Scientist: The target is a GNAT family acetyltransferase from Hyphomicrobiales: MPELRPINAAFDRWDDLLELILQSFAYMDPIIDPPSSAKRLTAPLLKDKAAQELGFVVTDGGKLLGCMFCKPEPDSLYIGKFAVHPQAQGRGIGRQLLMAAEEEARSRGLGNLRLETRIELTGNHRRFAGWGFVRTAEKSHPGFERITFIEMRKRLDG

The starting binder is a nanobody: QVQLVESGGGLVQAGGSLRLSCTASGRTISNFIMAWFRQAPGKERDRVSAINEDGSYTWYHDSVKGRFTISRDNAKNTVYLQMNSLKPEDTAVYYCAASGPPDSDVFGGITYWGQGTQVTVSS

The two are predicted to dock like this:
Amino acid sequence: MPELRPINAAFDRWDDLLELILQSFAYMDPIIDPPSSAKRLTAPLLKDKAAQELGFVVTDGGKLLGCMFCKPEPDSLYIGKFAVHPQAQGRGIGRQLLMAAEEEARSRGLGNLRLETRIELTGNHRRFAGWGFVRTAEKSHPGFERITFIEMRKRLDG
Amino acid sequence: QVQLVESGGGLVQAGGSLRLSCTASGRTISNFIMAWFRQAPGKERDRVSAINEDGSYTWYHDSVKGRFTISRDNAKNTVYLQMNSLKPEDTAVYYCAASGPPDSDVFGGITYWGQGTQVTVSS
């Protein structure tokens, strides 16, 4: 059974985690502009990110199948680097990560989940909408006049 | 699984046109970012063009902008590359690619590749 765990001080699989993130996001490279910031990510940078944010991994039989990094904000929990291994699709791992993010947000008294996704990735917009997120803002990277990404938020009940 | 079959390649004189087609089976392409790549002999495979799931956004390599047009017909499960004003430098095997999650549960993607179709542009 896939097992979700927070990333703690004992975690040492940084190269494997980096590979998971890079493999999971590679599908967007043909279409997005500007390029993904994940392409500049390194194992040391990922370790630093995990020291400053709430990291979670999903494993099965020792294999990393998914991850996310969460950051508390005044009224929301921000979710980034939300990745499911391409060959682990259809096993409910994304849903498992989302449920963990919701529980983490509730334990902190935060009323929303928040994420950002590229304007070009309309499949992801539909998927997040199916999980209860709504588009709440349109934004641009520095140097772009057009909209390049959107904010989506999910309000948590109770 | 997605299976991709390219067609429409061939020999054409410089300045001519070809239209490549890539037809998918196994799943609808409506869930995939579709792309064309090409590989000339002795060179790495290069991205030529891409189109997002609903066709609202396209991308072109600078070397083909204004000459090539990508389009998709999700009802026919087919993506096209219209190639105009062809140059000898466009000579390559052209590959269709489908990138995205294999189903609706969801983050990260896999790329499926076609077998390729040869385009040869003579001077």

How does it sit?

Colleague: Numbering each chain sequentially, the binder's Ile33, Arg47 and CDR2 gather around target Tyr27 to Ile31, with CDR2 also reaching target Glu120 and Thr122. In CDR3, Phe107 rests against target Phe82 and Phe128. All structures and binding effects here come from computation, not measurement.

Scientist: Binder Asp54 lies against target Thr122. What does Asp54Val do?

Colleague: It gives a poorer predicted binder. Valine only grazes Thr122, and this polar spot may prefer a carboxylate to a branched hydrocarbon.

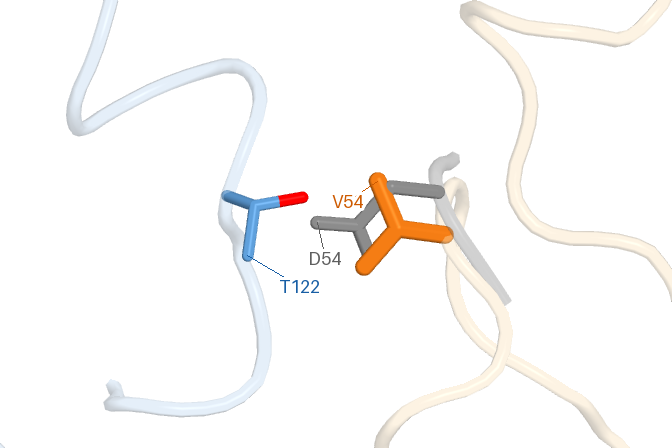
Asp54Val beside target Thr122, with the old side chain gray, the new one orange and target residues blue. Here and below, any dashes link polar atoms that lie close in one sampled model; the text counts only contacts that most of the models share.

Scientist: Binder Val106 contacts target Trp131, and Phe107 contacts target Phe82, Phe128 and the Val84 backbone. What about Val106Thr/Phe107Ile?

Colleague: Predicted affinity holds about level. Threonine hydrogen-bonds to target Gln89, while isoleucine keeps the aromatic neighbors and takes over Trp131, perhaps preserving enough hydrophobic burial. The starting design remains the current lead.

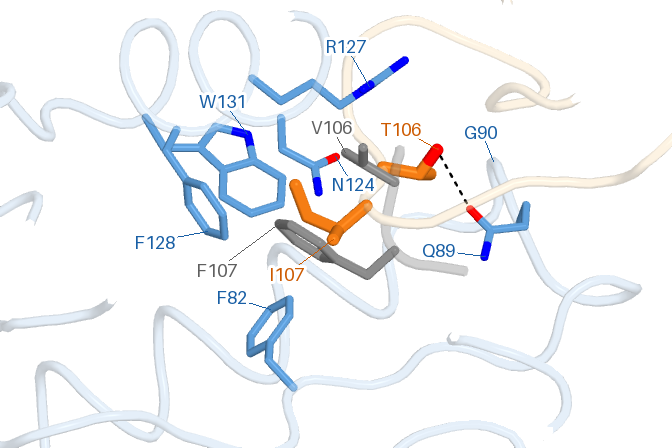
Val106Thr/Phe107Ile among target Phe82, Gln89, Phe128 and Trp131.

Scientist: And Pro102Val/Gly109Arg? The proline touches target Gln89, and the glycine makes a backbone hydrogen bond with target Ser24.

Colleague: Predicted affinity falls sharply, and no reliable binding arrangement emerges. Proline and glycine both shape loops, so either replacement could disturb CDR3.

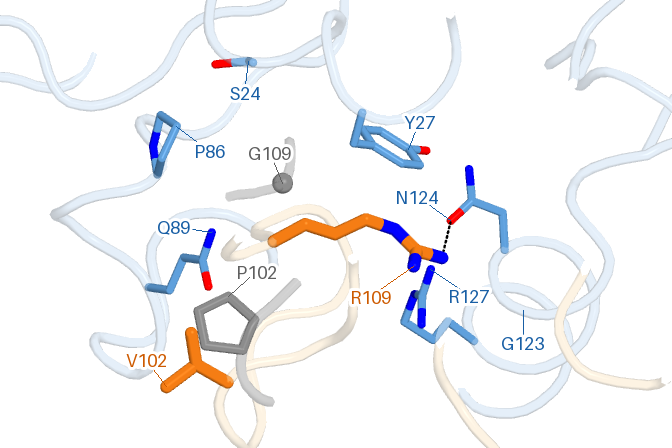
Pro102Val/Gly109Arg near target Ser24, Tyr27 and Gln89.

Scientist: Take Ile51Leu/Asp105Glu/Gly109Gln. Ile51 brushes target Ile31, Asp105 lies against target Gly92, and Gly109 has that Ser24 bond.

Colleague: This is predicted to destabilize the complex. Leucine stays marginal, glutamate makes only glancing contacts, and glutamine trades the Ser24 bond for contact with target Tyr27. The longer CDR3 side chains may fit less well, but no change is isolated.

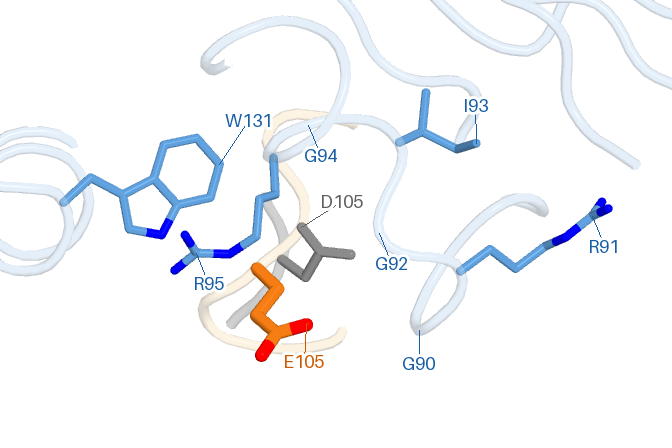
Asp105Glu near target Gly92, Gly94, Arg95 and Trp131.

Scientist: Binder Asp103 skims target Gln89 and Gly90. How does Asp103Gly fare?

Colleague: It is a better predicted binder and becomes the current lead. Glycine itself makes little contact, while binder Val106 gains target Asn124 and Gly109 loses its Ser24 bond. Shedding an underused charge and freeing the backbone may let the loop settle.

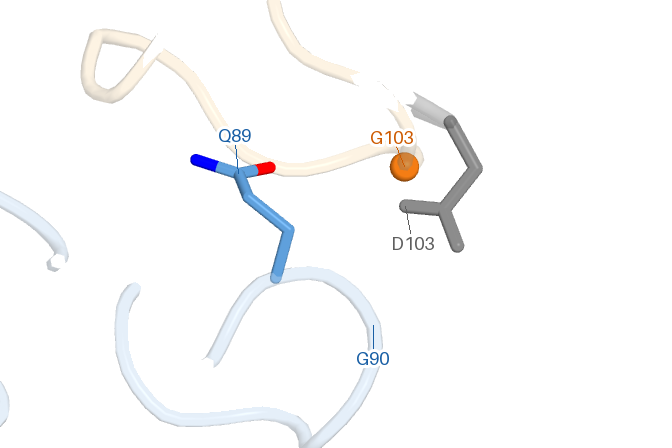
Asp103Gly beside target Gln89 and Gly90.

Scientist: What if Asp54, still against target Thr122, becomes smaller with Asp54Ser?

Colleague: Predicted affinity drops steeply. Serine scarcely reaches Thr122, and binder Val106 loses target Phe82. With valine also unfavorable, aspartate's charge or shape seems to matter, though the contacts don't explain so large a loss.

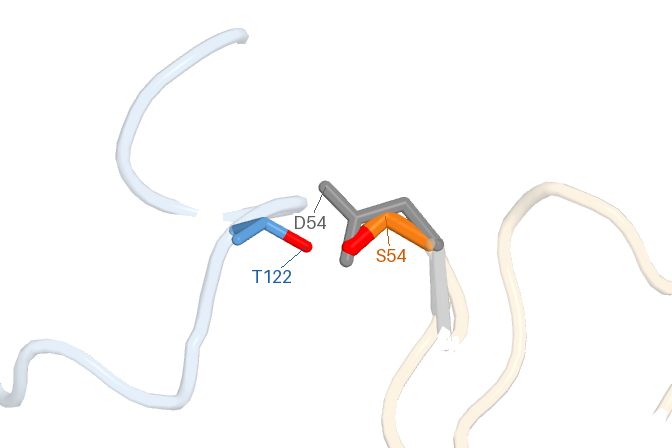
Asp54Ser beside target Thr122.

Scientist: In the current lead, Val106 nestles among target Phe82, Asn124, Arg127, Phe128 and Trp131. What does Val106Ser give?

Colleague: A poorer predicted binder. Serine hydrogen-bonds to target Gln89 but gives up the aromatic contacts, and neighboring Asp105 loses bonds to target Gly90 and Arg127. The hydroxyl may pull the loop into a less favorable arrangement, although threonine is tolerated alongside Phe107Ile.

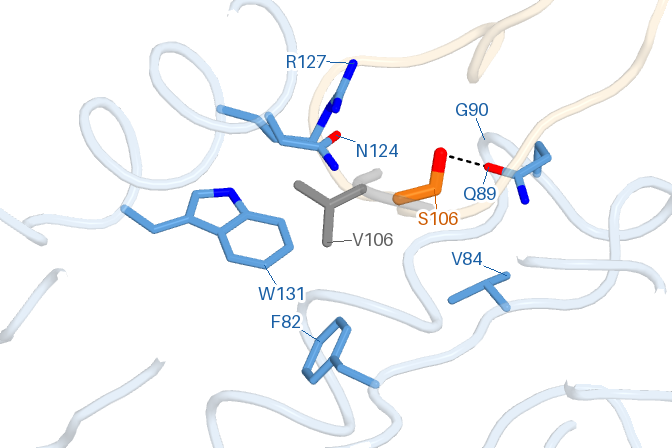
Val106Ser near target Phe82, Gln89, Arg127 and Trp131.

Scientist: What about Ile51Val, where the binder only brushes target Ile31?

Colleague: Predicted affinity is essentially unchanged, and the current lead stays. Valine is equally peripheral, so the missing methyl group probably matters little.

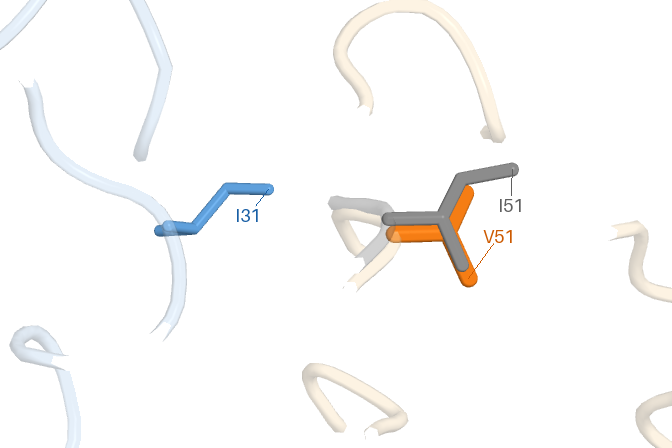
Ile51Val near target Ile31.

Scientist: Binder Glu53 hydrogen-bonds to target Thr122 and the Gly123 backbone, while Tyr57 rests on target Ile119 and Glu120. And Glu53Asp/Tyr57Phe?

Colleague: The predicted complex is about as stable, so the pair isn't kept. Aspartate retains those bonds and adds a salt bridge to target Arg126, without a net gain. Phenylalanine keeps the same neighbors, suggesting the ring matters more than the hydroxyl.

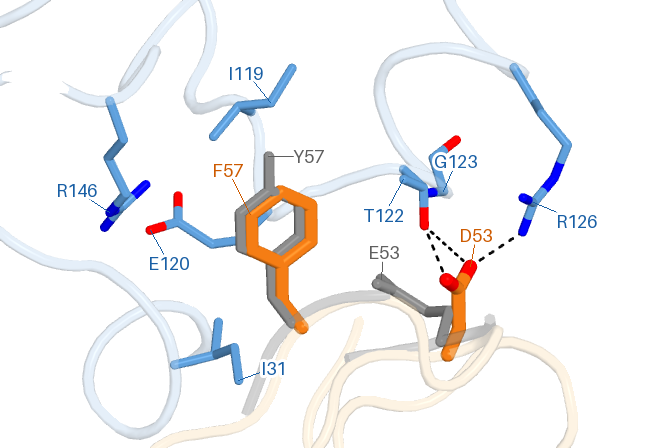
Glu53Asp/Tyr57Phe with target Ile119, Glu120, Thr122 and Arg126.

Scientist: Consider Ile33Val/Asn52Lys/Tyr57Ile. Ile33 contacts target Tyr27 and Ile31, Asn52 contacts target Ile31 and bonds to the Glu120 backbone, and Tyr57 sits as before.

Colleague: This variant is a far poorer predicted binder, with no dependable placement on the target. Lysine might crowd the asparagine's site while the smaller hydrophobic residues leave gaps, but their effects can't be separated.

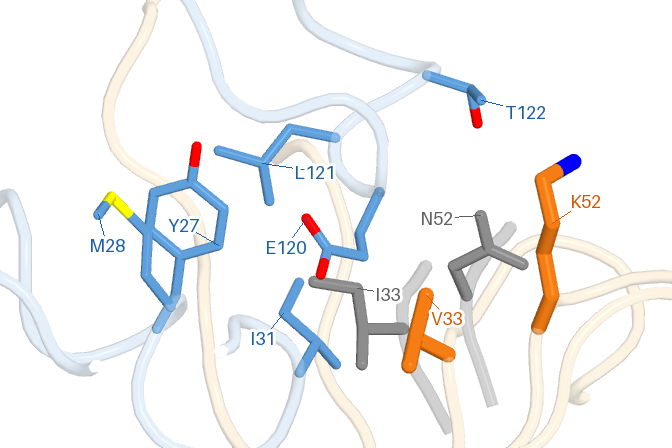
Ile33Val/Asn52Lys near target Tyr27, Ile31 and Glu120.

Scientist: What does Asn52Gln do alone, at that same contact with target Ile31 and Glu120?

Colleague: It is predicted to destabilize the complex severely, leaving the binding mode uncertain. The amide is retained but the side chain is longer, which suggests the bond to the Glu120 backbone needs asparagine's exact reach.

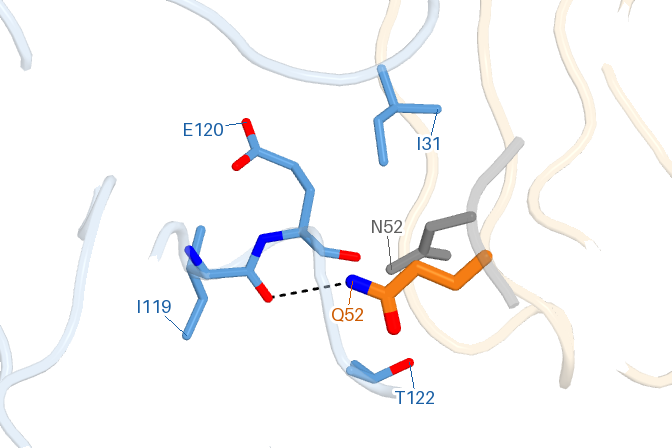
Asn52Gln near target Ile31, Glu120 and Thr122.

Scientist: And Ile51Tyr/Gly103Trp? Ile51 is barely in contact with target Ile31, as is Gly103 with target Gln89 and Arg127.

Colleague: Predicted affinity falls a long way. Tyrosine remains peripheral, and tryptophan leans on target Gln89 and Gly90, but binder Asn31, Glu53 and Asp105 lose hydrogen bonds to target Arg126, Gly123 and Gly94, respectively. Either bulky ring could be displacing its surroundings.

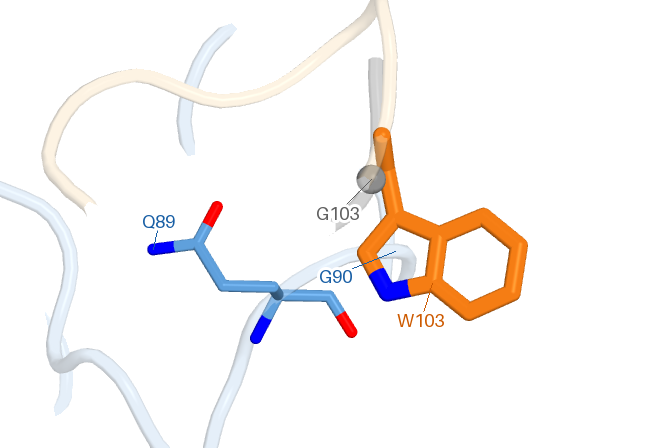
Gly103Trp beside target Gln89 and Gly90.

Scientist: How about Asn52Ser/Gly108Arg/Gly109Ser? Asn52 holds target Ile31 and Glu120, Gly108 shares a backbone bond with target Ser24, and Gly109 lightly touches that same region.

Colleague: The result is a much poorer predicted binder whose position can't be trusted. Serine may be too short for the Glu120 bond, or the glycines may be needed where the loop approaches the target helix.

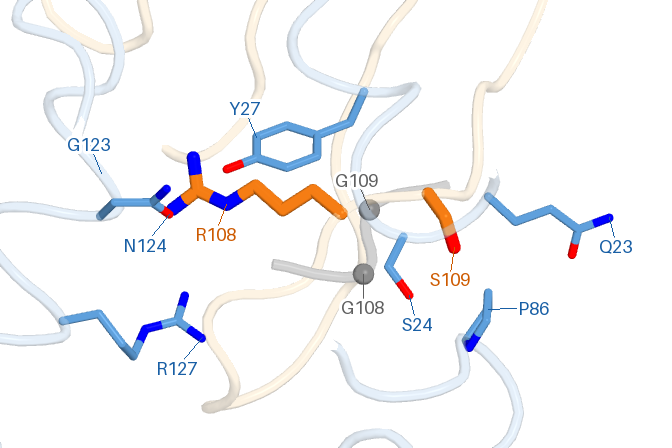
Gly108Arg/Gly109Ser near target Gln23, Ser24, Tyr27 and Pro86.

Scientist: What happens with Glu53Asp/Val106Gly? Glu53 bonds to target Thr122 and Gly123, and Val106 sits against target Phe82, Phe128 and Trp131.

Colleague: Predicted affinity rises, making this the current lead. Aspartate again adds the salt bridge to target Arg126. Glycine makes only faint contacts, but binder Ser104 gains a backbone bond to target Arg127 and Asp105 settles against target Gly90. Flexibility without serine's hydroxyl may help the loop, though neither change is tested alone.

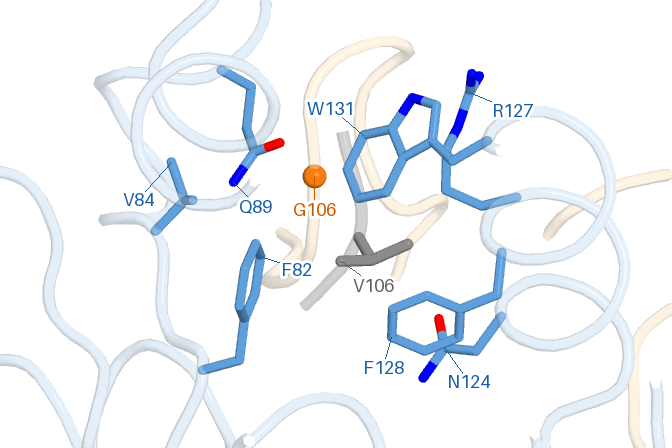
Val106Gly near target Phe82, Val84, Gln89 and Trp131.

Scientist: Asp53 now has that salt bridge, Gly103 skims target Gln89 and Arg127, and Ile110 contacts target Pro86. What of Asp53Glu/Gly103Asp/Ile110Leu?

Colleague: They are predicted to destabilize the complex. Leucine keeps Pro86 and Asp103 bonds to target Gly90 and Arg127, but the salt bridge and binder Ser104's bond to Arg127 disappear. Undoing earlier changes plausibly accounts for the loss, though leucine could contribute.

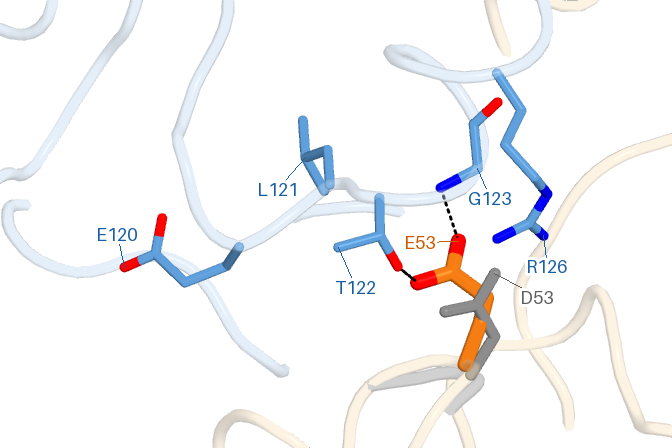
Asp53Glu with target Thr122, Gly123 and Arg126.

Scientist: Binder Trp59 grazes target Pro30 and Ile31, and Ser99 touches target Tyr27. And Trp59Arg/Ser99Thr?

Colleague: There is no real shift in predicted affinity, so the current lead stands. Arginine contacts target Ile31 and Asp33 and bonds to the target's Ile32 backbone, while threonine bonds to the Tyr27 backbone. The cost of stripping water from these polar groups may offset the new bonds.

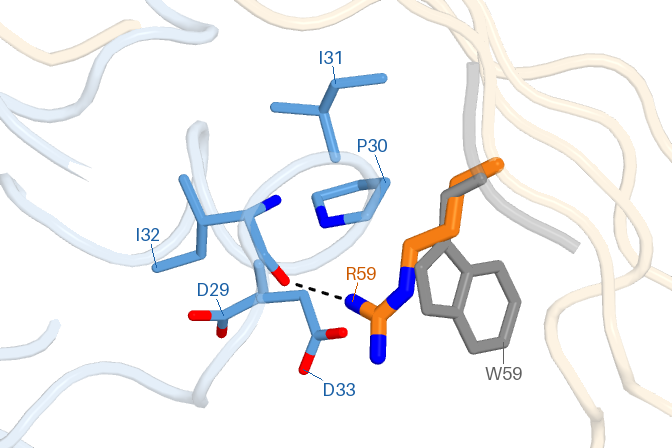
Trp59Arg near target Pro30, Ile31, Ile32 and Asp33.

Scientist: Take Asp54Ser/Asp105Trp/Phe107Leu. Asp54 now just brushes target Thr122, Asp105 bonds to the target backbone from Gly90 to Gly92, and Phe107 contacts target Phe82, Asn124 and Phe128.

Colleague: Predicted affinity plunges. Serine stays marginal, tryptophan finds no stable contact, and leucine merely grazes target Gln89. Tryptophan can't mimic a carboxylate accepting backbone hydrogen bonds, so CDR3 probably loses its anchoring, but Asp54Ser is also costly by itself.

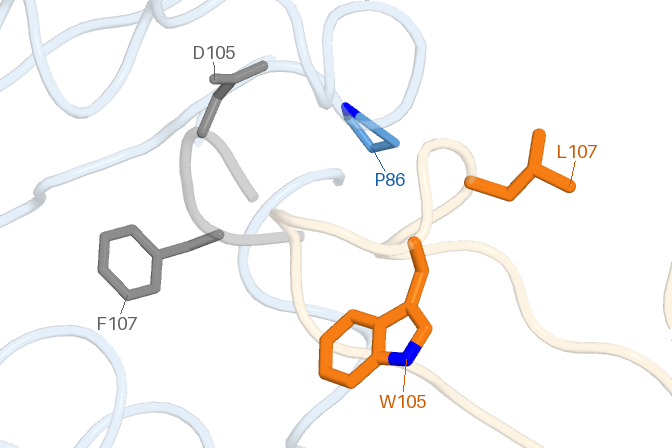
Asp105Trp/Phe107Leu with target Pro86, the old binder laid onto the new pose.

Scientist: What about Ile51Val/Tyr57Phe/Ser99Phe? Ile51 brushes target Ile31, Tyr57 rests on target Ile119 and Glu120, and Ser99 touches target Tyr27.

Colleague: The combination is predicted to stabilize the complex and becomes the current lead. Val51 remains peripheral, Phe57 adds target Ile31, and Phe99 spans target Tyr27 and Pro30. Covering that hydrophobic patch is a likely benefit. Since the other changes appear in neutral variants, Ser99Phe is a plausible contributor, but it isn't isolated.

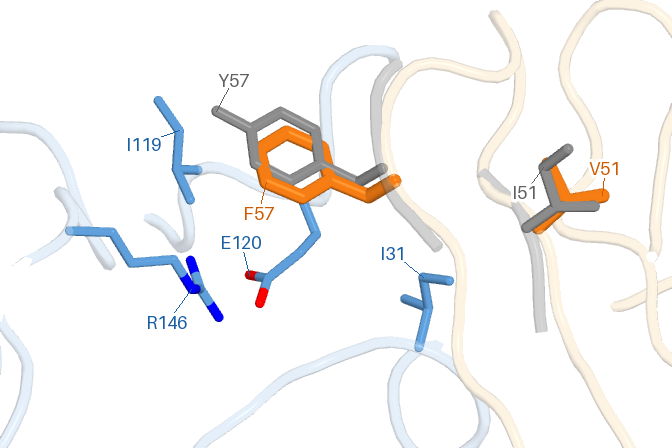
Ile51Val/Tyr57Phe with target Ile31, Ile119, Glu120 and Arg146.

Scientist: Which design comes out best overall?

Colleague: That one, carrying Ile51Val/Glu53Asp/Tyr57Phe/Ser99Phe/Asp103Gly/Val106Gly. It is a far better predicted binder than the start, with a confidently modelled interface.

Its sequence is: QVQLVESGGGLVQAGGSLRLSCTASGRTISNFIMAWFRQAPGKERDRVSAVNDDGSFTWYHDSVKGRFTISRDNAKNTVYLQMNSLKPEDTAVYYCAAFGPPGSDGFGGITYWGQGTQVTVSS

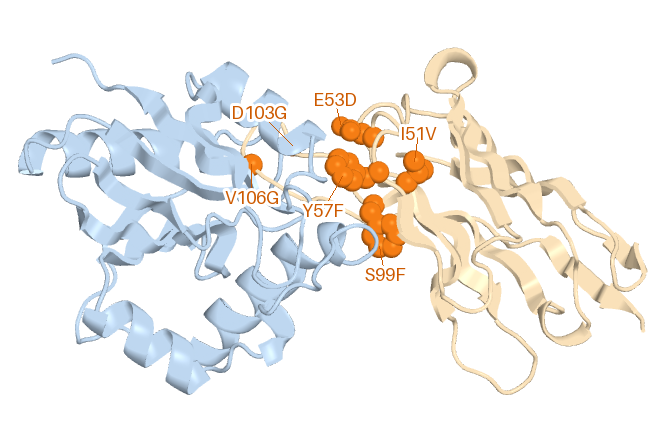
The whole final complex, with the target pale blue, the binder pale orange and side chains that differ from the start as orange spheres.

Scientist: So what does this target want from a binder?

Colleague: The predictions favor hydrophobic cover over target Tyr27, Pro30 and Ile31, supplied by binder Ile33, Phe57 and Phe99, and a large nonpolar residue at binder 107 against target Phe82 and Phe128. They favor short, well-placed polar side chains: binder Asn52 at the target's Glu120 backbone, Asp53 and Asp54 by target Thr122 with Asp53 reaching Arg126, and Asp105 along the target backbone from Gly90 to Gly94. Binder Arg47 holds the target's Asp29 and Pro30 backbone, though it is never varied.

In CDR3, the favored design has glycine at 103 and 106 and keeps Pro102, Gly108 and Gly109, whose replacements appear only in unfavorable combinations. The predictions argue against replacing Asn52 or Asp54, putting serine at 106, or adding bulk at 103, 105 or 109, with the advice on bulk resting on combined changes. Extra hydrogen bonds alone don't reliably raise predicted affinity.